User: The surface this nanobody covers on its target, a ferrous iron transporter FeoA-like domain-containing protein, is largely loops and strands, with a little helix.

Target: MKETNVKRRLSGGASPVPLSSLSVGEEAEIVGISRQCTGPQRRRLLDFGIVPGKKIKAVLQSAFGDTIGYFILGTVVGLRKEQAGLVFIKRDHE

Starting binder: DVQLQESGGGLVQAGGSLRLSCAASGSFLGFLVVGWWRQAPGKEREFVARIFDGGLTELADSVKGRFTISIDSAENTLALQMNRLKPEDTAVYYCFAFDEKEYWGQGTQVTVSS

Predicted structure:
């Protein structure tokens, strides 16, 4: 059980975390894309199937660690950490 | 930064109903999560109900069947309808919103007398 410095202790209902925090081998459910992500970038994420309710799994990381490969809708999509940081997830049992 | 303000708290007899409202200084549309938490004296703040972007709702087991959460987009308010209230529902109720970071209201007191 984790406690955040930003907030008091919470019982249940943990807040979403960035997709970029998902380690290789982990799977999560997409909550959504931050409203800060707009325009063509947002559309591309939606086209990849990055929509609420879909499962996504981190499956590989580039040699320099600036790009993570995610498995979604039967394909692997590479996202830079900055872009993945605007996608939010909840881990299983949240 | 978004400012949240709760209203609608008060004293009610067990079995009664209350409707809480939360107004935001900006739009509730586009938040990834909006919802309600509560804190009783001497206890940790606990989850009550939330709505995710896209409309999915979740309620704590202790309030399922009694509480309903909704957004009124025309008035830009988040509501919590509380029916069949019990003394154990007595708490300060906090409005909550999340996009990248958490936003909390100042709270409204709900007291359910037996």
């Amino acid at each position: 059980m984790k406690e955040t410095n930003v907030k008091r202790r919470l019982s249940g209902g943990a807040s979403p975390v960035p997709l970029s925090s998902l380690s290789v081998g982990e799977e999560a459910e997409i909550v959504g894309i931050s409203r800060q992500c707009t325009g063509p970038q947002r559309r591309r994420l939606l086209d990849f199937g990055i929509v609420p309710g879909k499962k996504i799994k981190a499956v590989l990381q580039s040699a320099f660690g600036d790009t993570i490969g995610y498995f979604i809708l039967g394909t692997v999509v590479g996202l830079r950490k900055e872009q993945a940081g605007l996608v939010f997830i909840k881990r299983d049992h949240e | 930064d978004v400012q949240l303000q709760e209203s609608g708290g008060g004293l009610v007899q067990a079995g009664g109903s209350l409707r809480l409202s939360c107004a935001a200084s900006g739009s509730f549309l586009g938040f990834l999560v909006v919802g309600w938490w509560r804190q009783a004296p001497g206890k940790e703040r606990e989850f009550v109900a939330r709505i995710f972007d896209g409309g999915l709702t979740e309620l704590a087991d202790s309030v399922k069947g009694r509480f309903t959460i909704s957004i009124d987009s025309a008035e830009n308010t988040l509501a919590l309808q509380m029916n069949r209230l019990k003394p154990e529902d007595t708490a300060v109720y906090y409005c909550f919103a999340f996009d990248e970071k958490e936003y909390w209201g100042q709270g409204t007191q709900v007291t359910v007398s037996s």

How do they fit together?

Model: The binder's framework and CDR2 meet the target loop at G12 to A14, while CDR1 and CDR3 cover target P16, F88, S34 and R35. Numbering is sequential along each chain, with no antibody scheme. All structures and binding outcomes here are computational estimates, and none has been measured.

User: Is the F31W variant's predicted binding stronger or weaker?

Model: Stronger, making this the best design so far. Both rings at this CDR1 position rest against target R35, and tryptophan may offer the arginine a broader face. Binder L32 also gains contact with target I33, while binder S27, R45 and F47 lose interactions with target R35, L10 and S11, respectively.

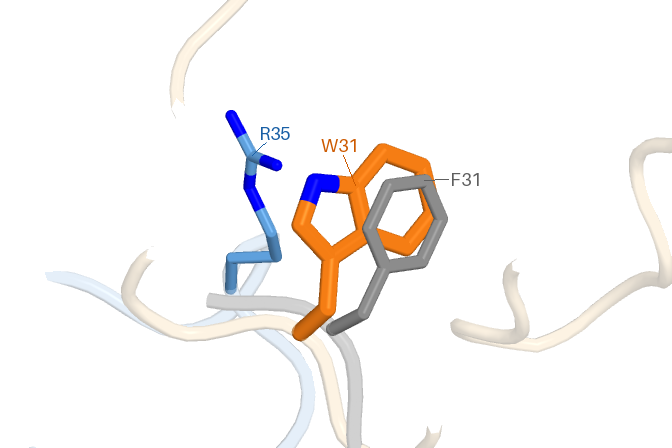
F31W beside target R35, with the old side chain gray, the new one orange and the target blue. The close-ups each come from a single predicted structure, whose polar contacts are dashed; only those that persist from model to model count as bonds in the text.

User: Building on that, F98H would impair recognition of the target. True?

Model: True, predicted recognition suffers greatly. In CDR3, F98 lies against target S15, P16 and F88, whereas the histidine design cannot be placed reliably. A smaller, more polar ring probably suits this largely hydrophobic patch poorly.

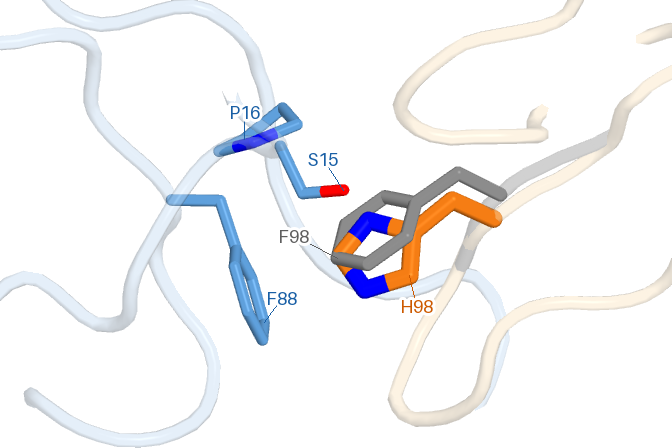
F98H with target S15, P16 and F88.

User: What is the expected affinity change for E102N?

Model: A decrease. Both side chains hydrogen-bond from CDR3 to target S15, so the contacts don't explain it. Losing the negative charge may matter.

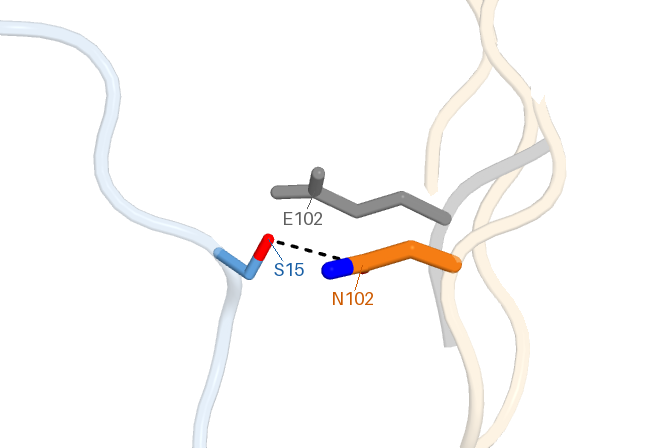
E102N with target S15.

User: Does G54M strengthen the binder's hold?

Model: No, modelled binding gets much weaker. G54 in CDR2 only grazes target P52. Methionine settles against it, but binder R50 stops packing against target G13. The added bulk, or the loss of glycine's flexibility, may disturb the loop.

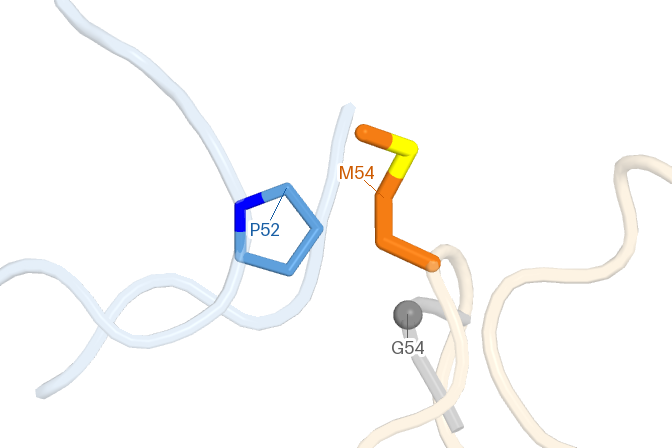
G54M with target P52.

User: Pick the word for R50L's predicted binding: stronger or weaker?

Model: Weaker, by a wide margin. R50 in CDR2 lies on target G13 and hydrogen-bonds to the backbone of target A14. Leucine's side chain cannot donate that bond, which may be why no dependable binding arrangement emerges.

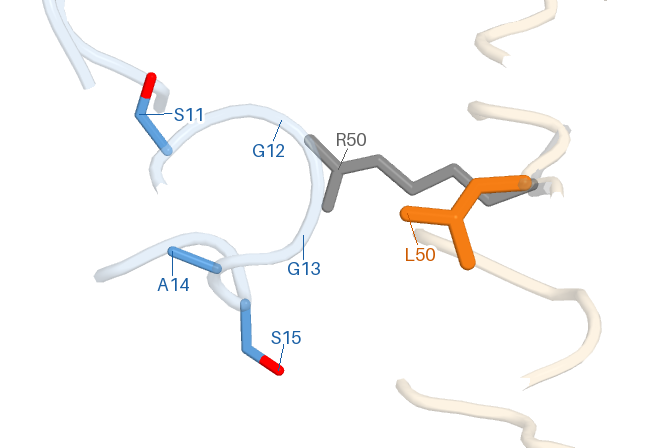
R50L laid onto the earlier design's pose, with target S11 through S15.

User: L32F would impair recognition. True?

Model: True, and severely, in the prediction. L32 in CDR1 fits against target strand residues G32, I33 and F88. With phenylalanine the binder's placement is uncertain, suggesting too little room for a ring.

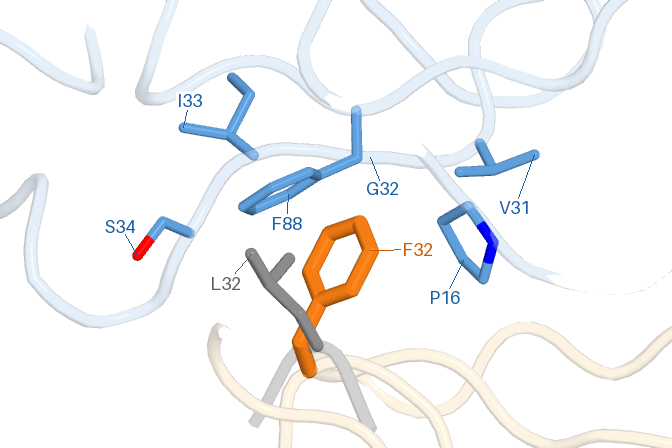
L32F with target G32, I33, F88 and their neighbours.

User: What affinity change is expected for W31A?

Model: A large decrease. Alanine removes the ring that covers target R35, and no convincing complex is predicted. Together with F31W, this suggests that a broad side chain matters here.

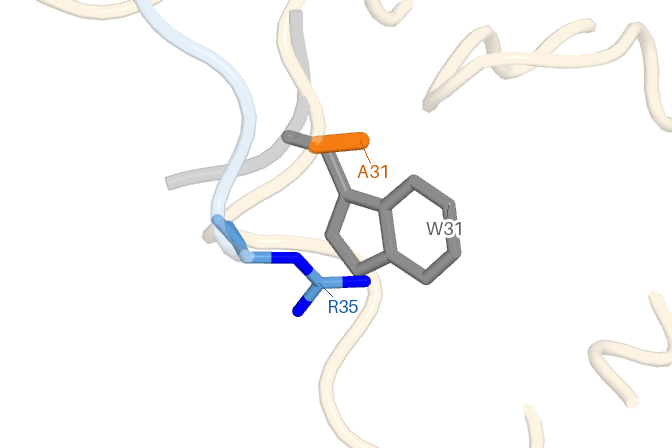
W31A with target R35.

User: Does E100G tighten the hold on the target?

Model: No, computed binding weakens. E100 in CDR3 hydrogen-bonds to target S34 and rests against both it and target F88. Glycine only brushes F88, and binder D99 loses its own bond to S34, so the glutamate may also steady its neighbour.

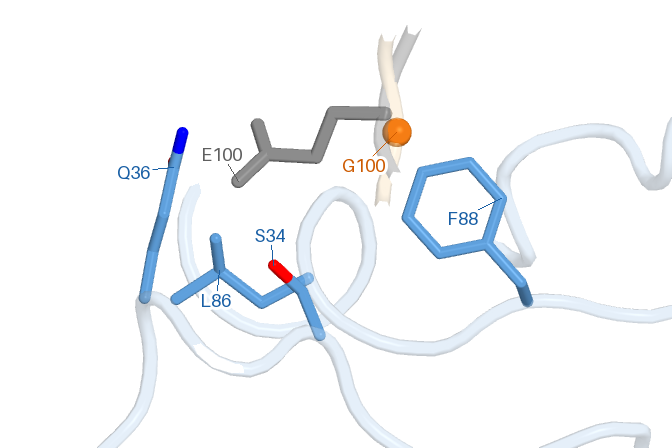
E100G with target S34, Q36, L86 and F88.

User: Stronger or weaker with V33P?

Model: Far weaker, as modelled. V33 in CDR1 sits against target P16, but the proline design has no trustworthy placement. Proline restricts the backbone and removes its amide hydrogen, which could distort this stretch.

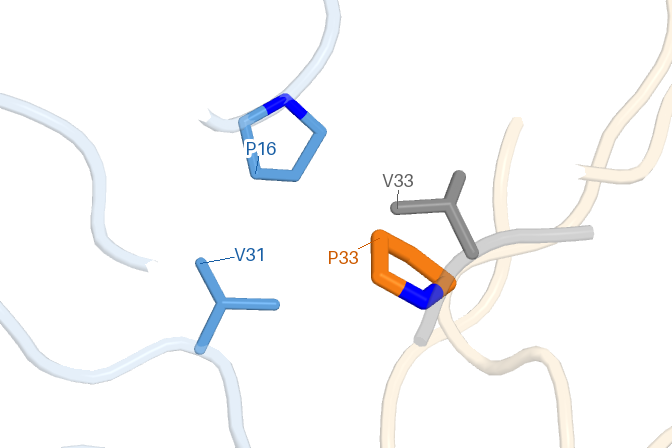
V33P laid onto the earlier design's pose, with target P16 and V31.

User: D99I would harm recognition. Is that true?

Model: Yes, predicted recognition falls sharply. D99 in CDR3 nestles against target S34 and R35, hydrogen-bonding to the serine and to the arginine's backbone. Isoleucine's side chain can make neither bond, a plausible reason the complex becomes uncertain.

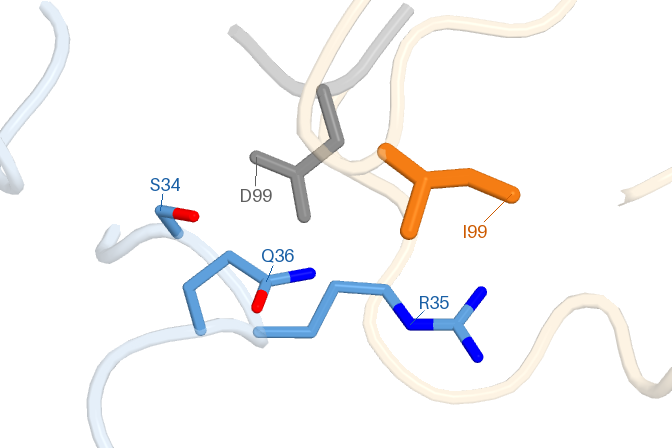
D99I laid onto the earlier design's pose, with target S34, R35 and Q36.

User: What is the expected affinity change for L56G?

Model: An increase, so L56G joins F31W in the best design so far. L56 in CDR2 only skims target K90, and glycine makes no lasting target contact. The contacts leave the gain unexplained, though glycine may let the loop relax.

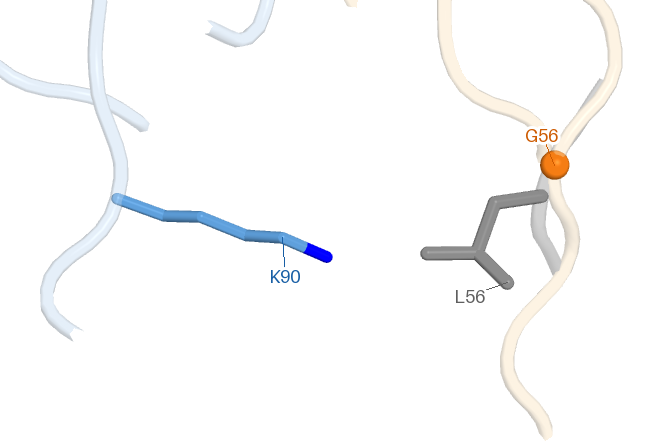
L56G with target K90.

User: Does L29Q strengthen binding?

Model: No, predicted binding stays roughly where it is, and the mutation is not kept. Leucine and glutamine alike make only glancing contact from CDR1 with target R35, so there seems little to gain or lose.

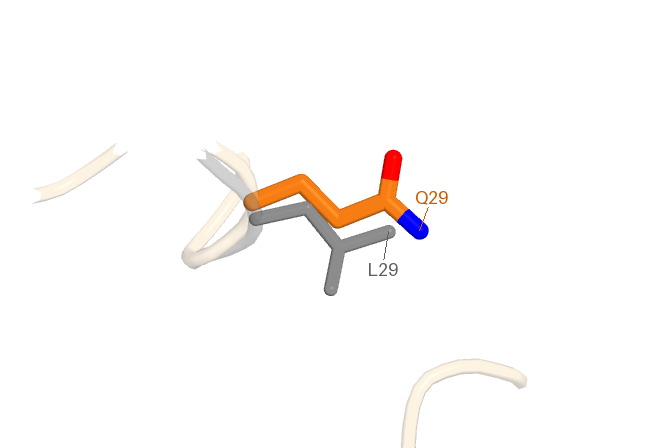
L29Q, with no target residue near enough to draw.

User: Which describes D99S, stronger or weaker?

Model: Much weaker, by prediction. Aspartate bonds to target S34 and the backbone of target R35, while serine leaves the binding arrangement unresolved. Polarity alone seems insufficient without aspartate's reach or charge.

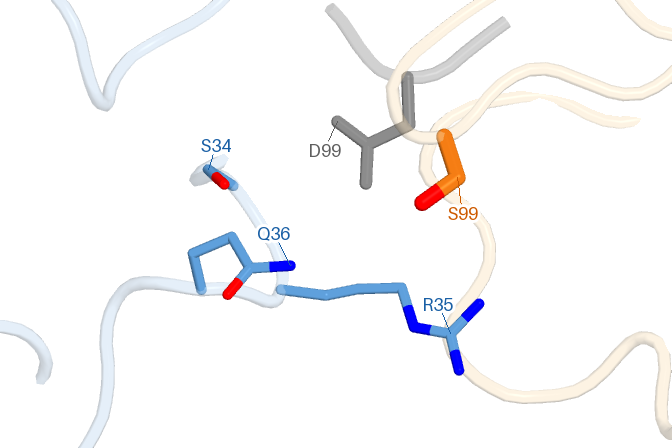
D99S with target S34, R35 and Q36.

User: L29S would impair recognition. True?

Model: Not true; computed recognition holds steady, and leucine stays. Serine, like leucine, scarcely reaches target R35. As with glutamine, the result suggests a tolerant position at the interface's edge.

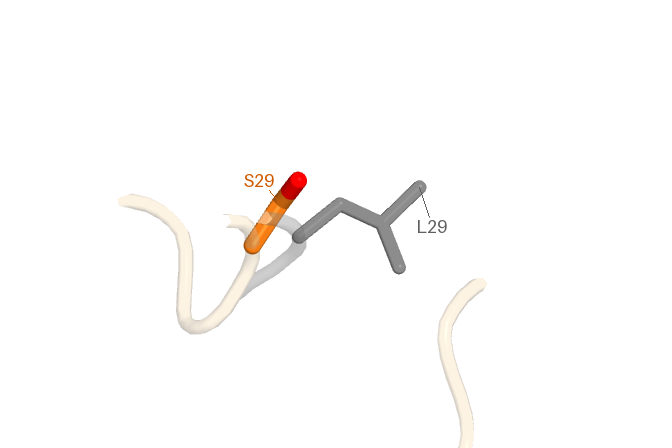
L29S, with no target residue close enough to show.

User: How is affinity expected to change with E58K?

Model: It is predicted to decrease. E58 in CDR2 forms a salt bridge with target K90. Lysine loses that pairing and only brushes target G12 and H93, plausibly because the like charges repel.

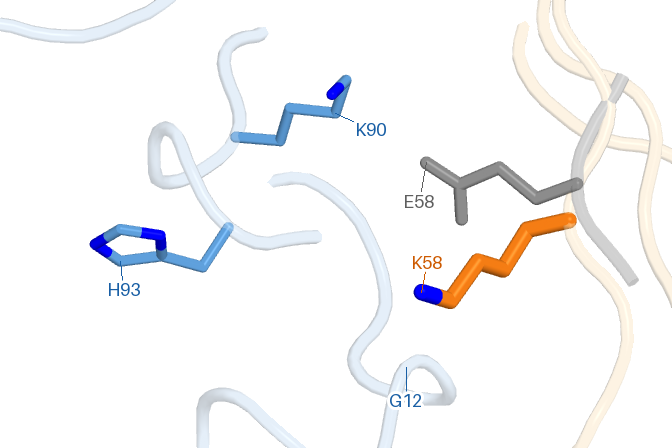
E58K with target G12, K90 and H93.

User: Does D99L give a firmer hold?

Model: No, modelled binding is far weaker. Leucine lacks the carboxylate that bonds to target S34 and R35, and the binder cannot be positioned with confidence. With isoleucine and serine also faring badly, this site appears to favor aspartate's particular shape and charge.

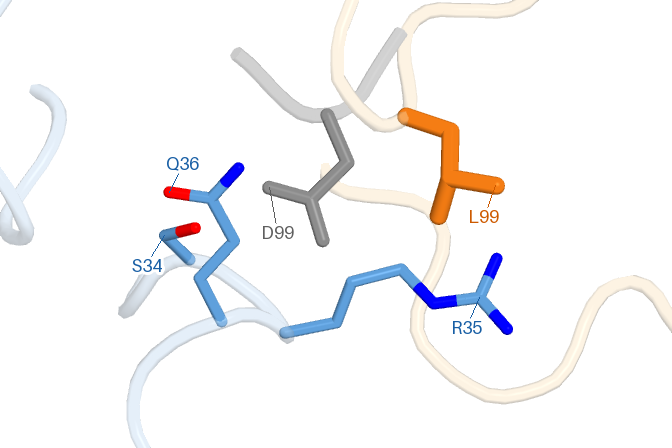
D99L with target S34, R35 and Q36.

User: Is binding stronger or weaker for L32Y?

Model: The prediction is much weaker. Leucine fits against target G32 and F88, whereas tyrosine yields no reliable complex. Since phenylalanine behaves similarly, ring bulk is a likelier cause than the hydroxyl.

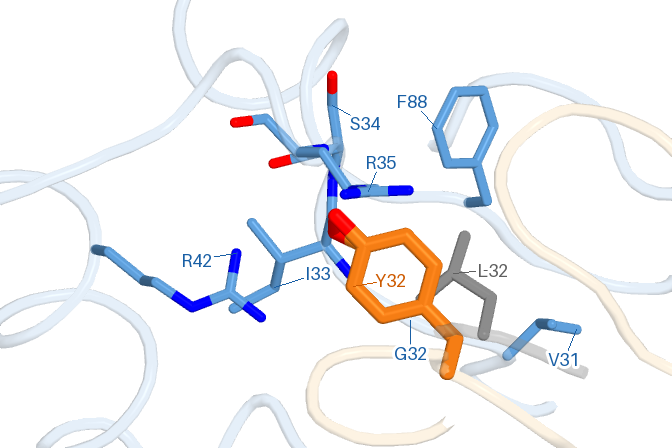
L32Y with target V31 through R35, R42 and F88.

User: D53A would impair recognition. True?

Model: Not true; predicted recognition improves, and D53A is carried into the best design so far. Both residues make only faint contact from CDR2 with target V31 and P52, so the contacts offer no explanation. Removing a charge near these nonpolar residues may help.

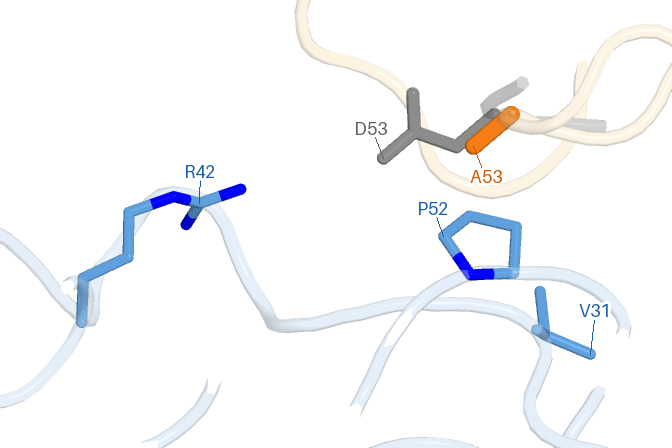
D53A with target V31, R42 and P52.

User: What is the expected affinity change for R50K?

Model: A decrease. Arginine lies on target G13 and hydrogen-bonds to the backbones of target G13 and A14, while lysine bonds to the backbone of target G12 instead. Keeping a charged donor may explain why the loss is milder than with leucine, but arginine's flat, branched tip seems to fit this loop better.

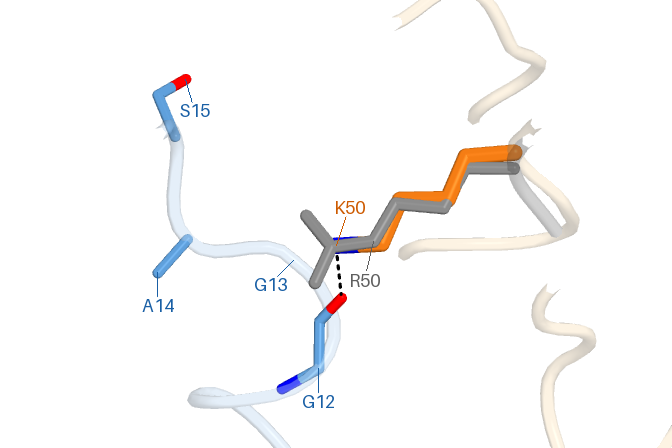
R50K with target G12, G13, A14 and S15.

User: Which design is best overall?

Model: F31W/D53A/L56G, which is predicted to bind far better than the start, with moderate confidence in its modelled interface.

Final sequence: DVQLQESGGGLVQAGGSLRLSCAASGSFLGWLVVGWWRQAPGKEREFVARIFAGGGTELADSVKGRFTISIDSAENTLALQMNRLKPEDTAVYYCFAFDEKEYWGQGTQVTVSS

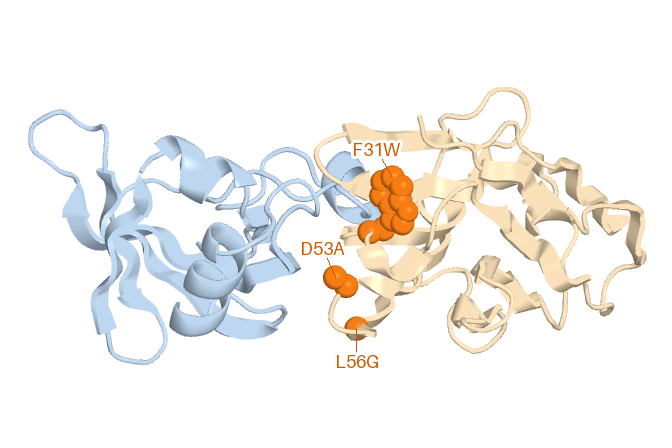
The final complex, with the target pale blue, the binder pale orange and the side chains changed by F31W/D53A/L56G as orange spheres.

User: What does this target want from a binder?

Model: The predictions favor a closely fitted hydrophobic centre: binder F98 against target P16 and F88, binder L32 against target G32 and F88, and binder V33 against target P16. Beside it, they favor a broad aromatic, binder W31, over target R35.

They also favor specific polar partners. Binder D99 bonds to target S34 and R35, including a salt bridge to the arginine in the final design. Binder E100 and E102 bond to target S34 and S15, respectively, binder E58 pairs with target K90, and binder R50 holds the target backbone at G13 and A14.

At the binder's edge, small residues are preferred at 53 and 56, and position 29 accepts glutamine or serine. The predictions argue against aromatic rings at binder position 32, proline at 33, methionine at 54, alanine at 31 and histidine at 98, and against replacing the charged partners, even with something as similar as lysine for arginine.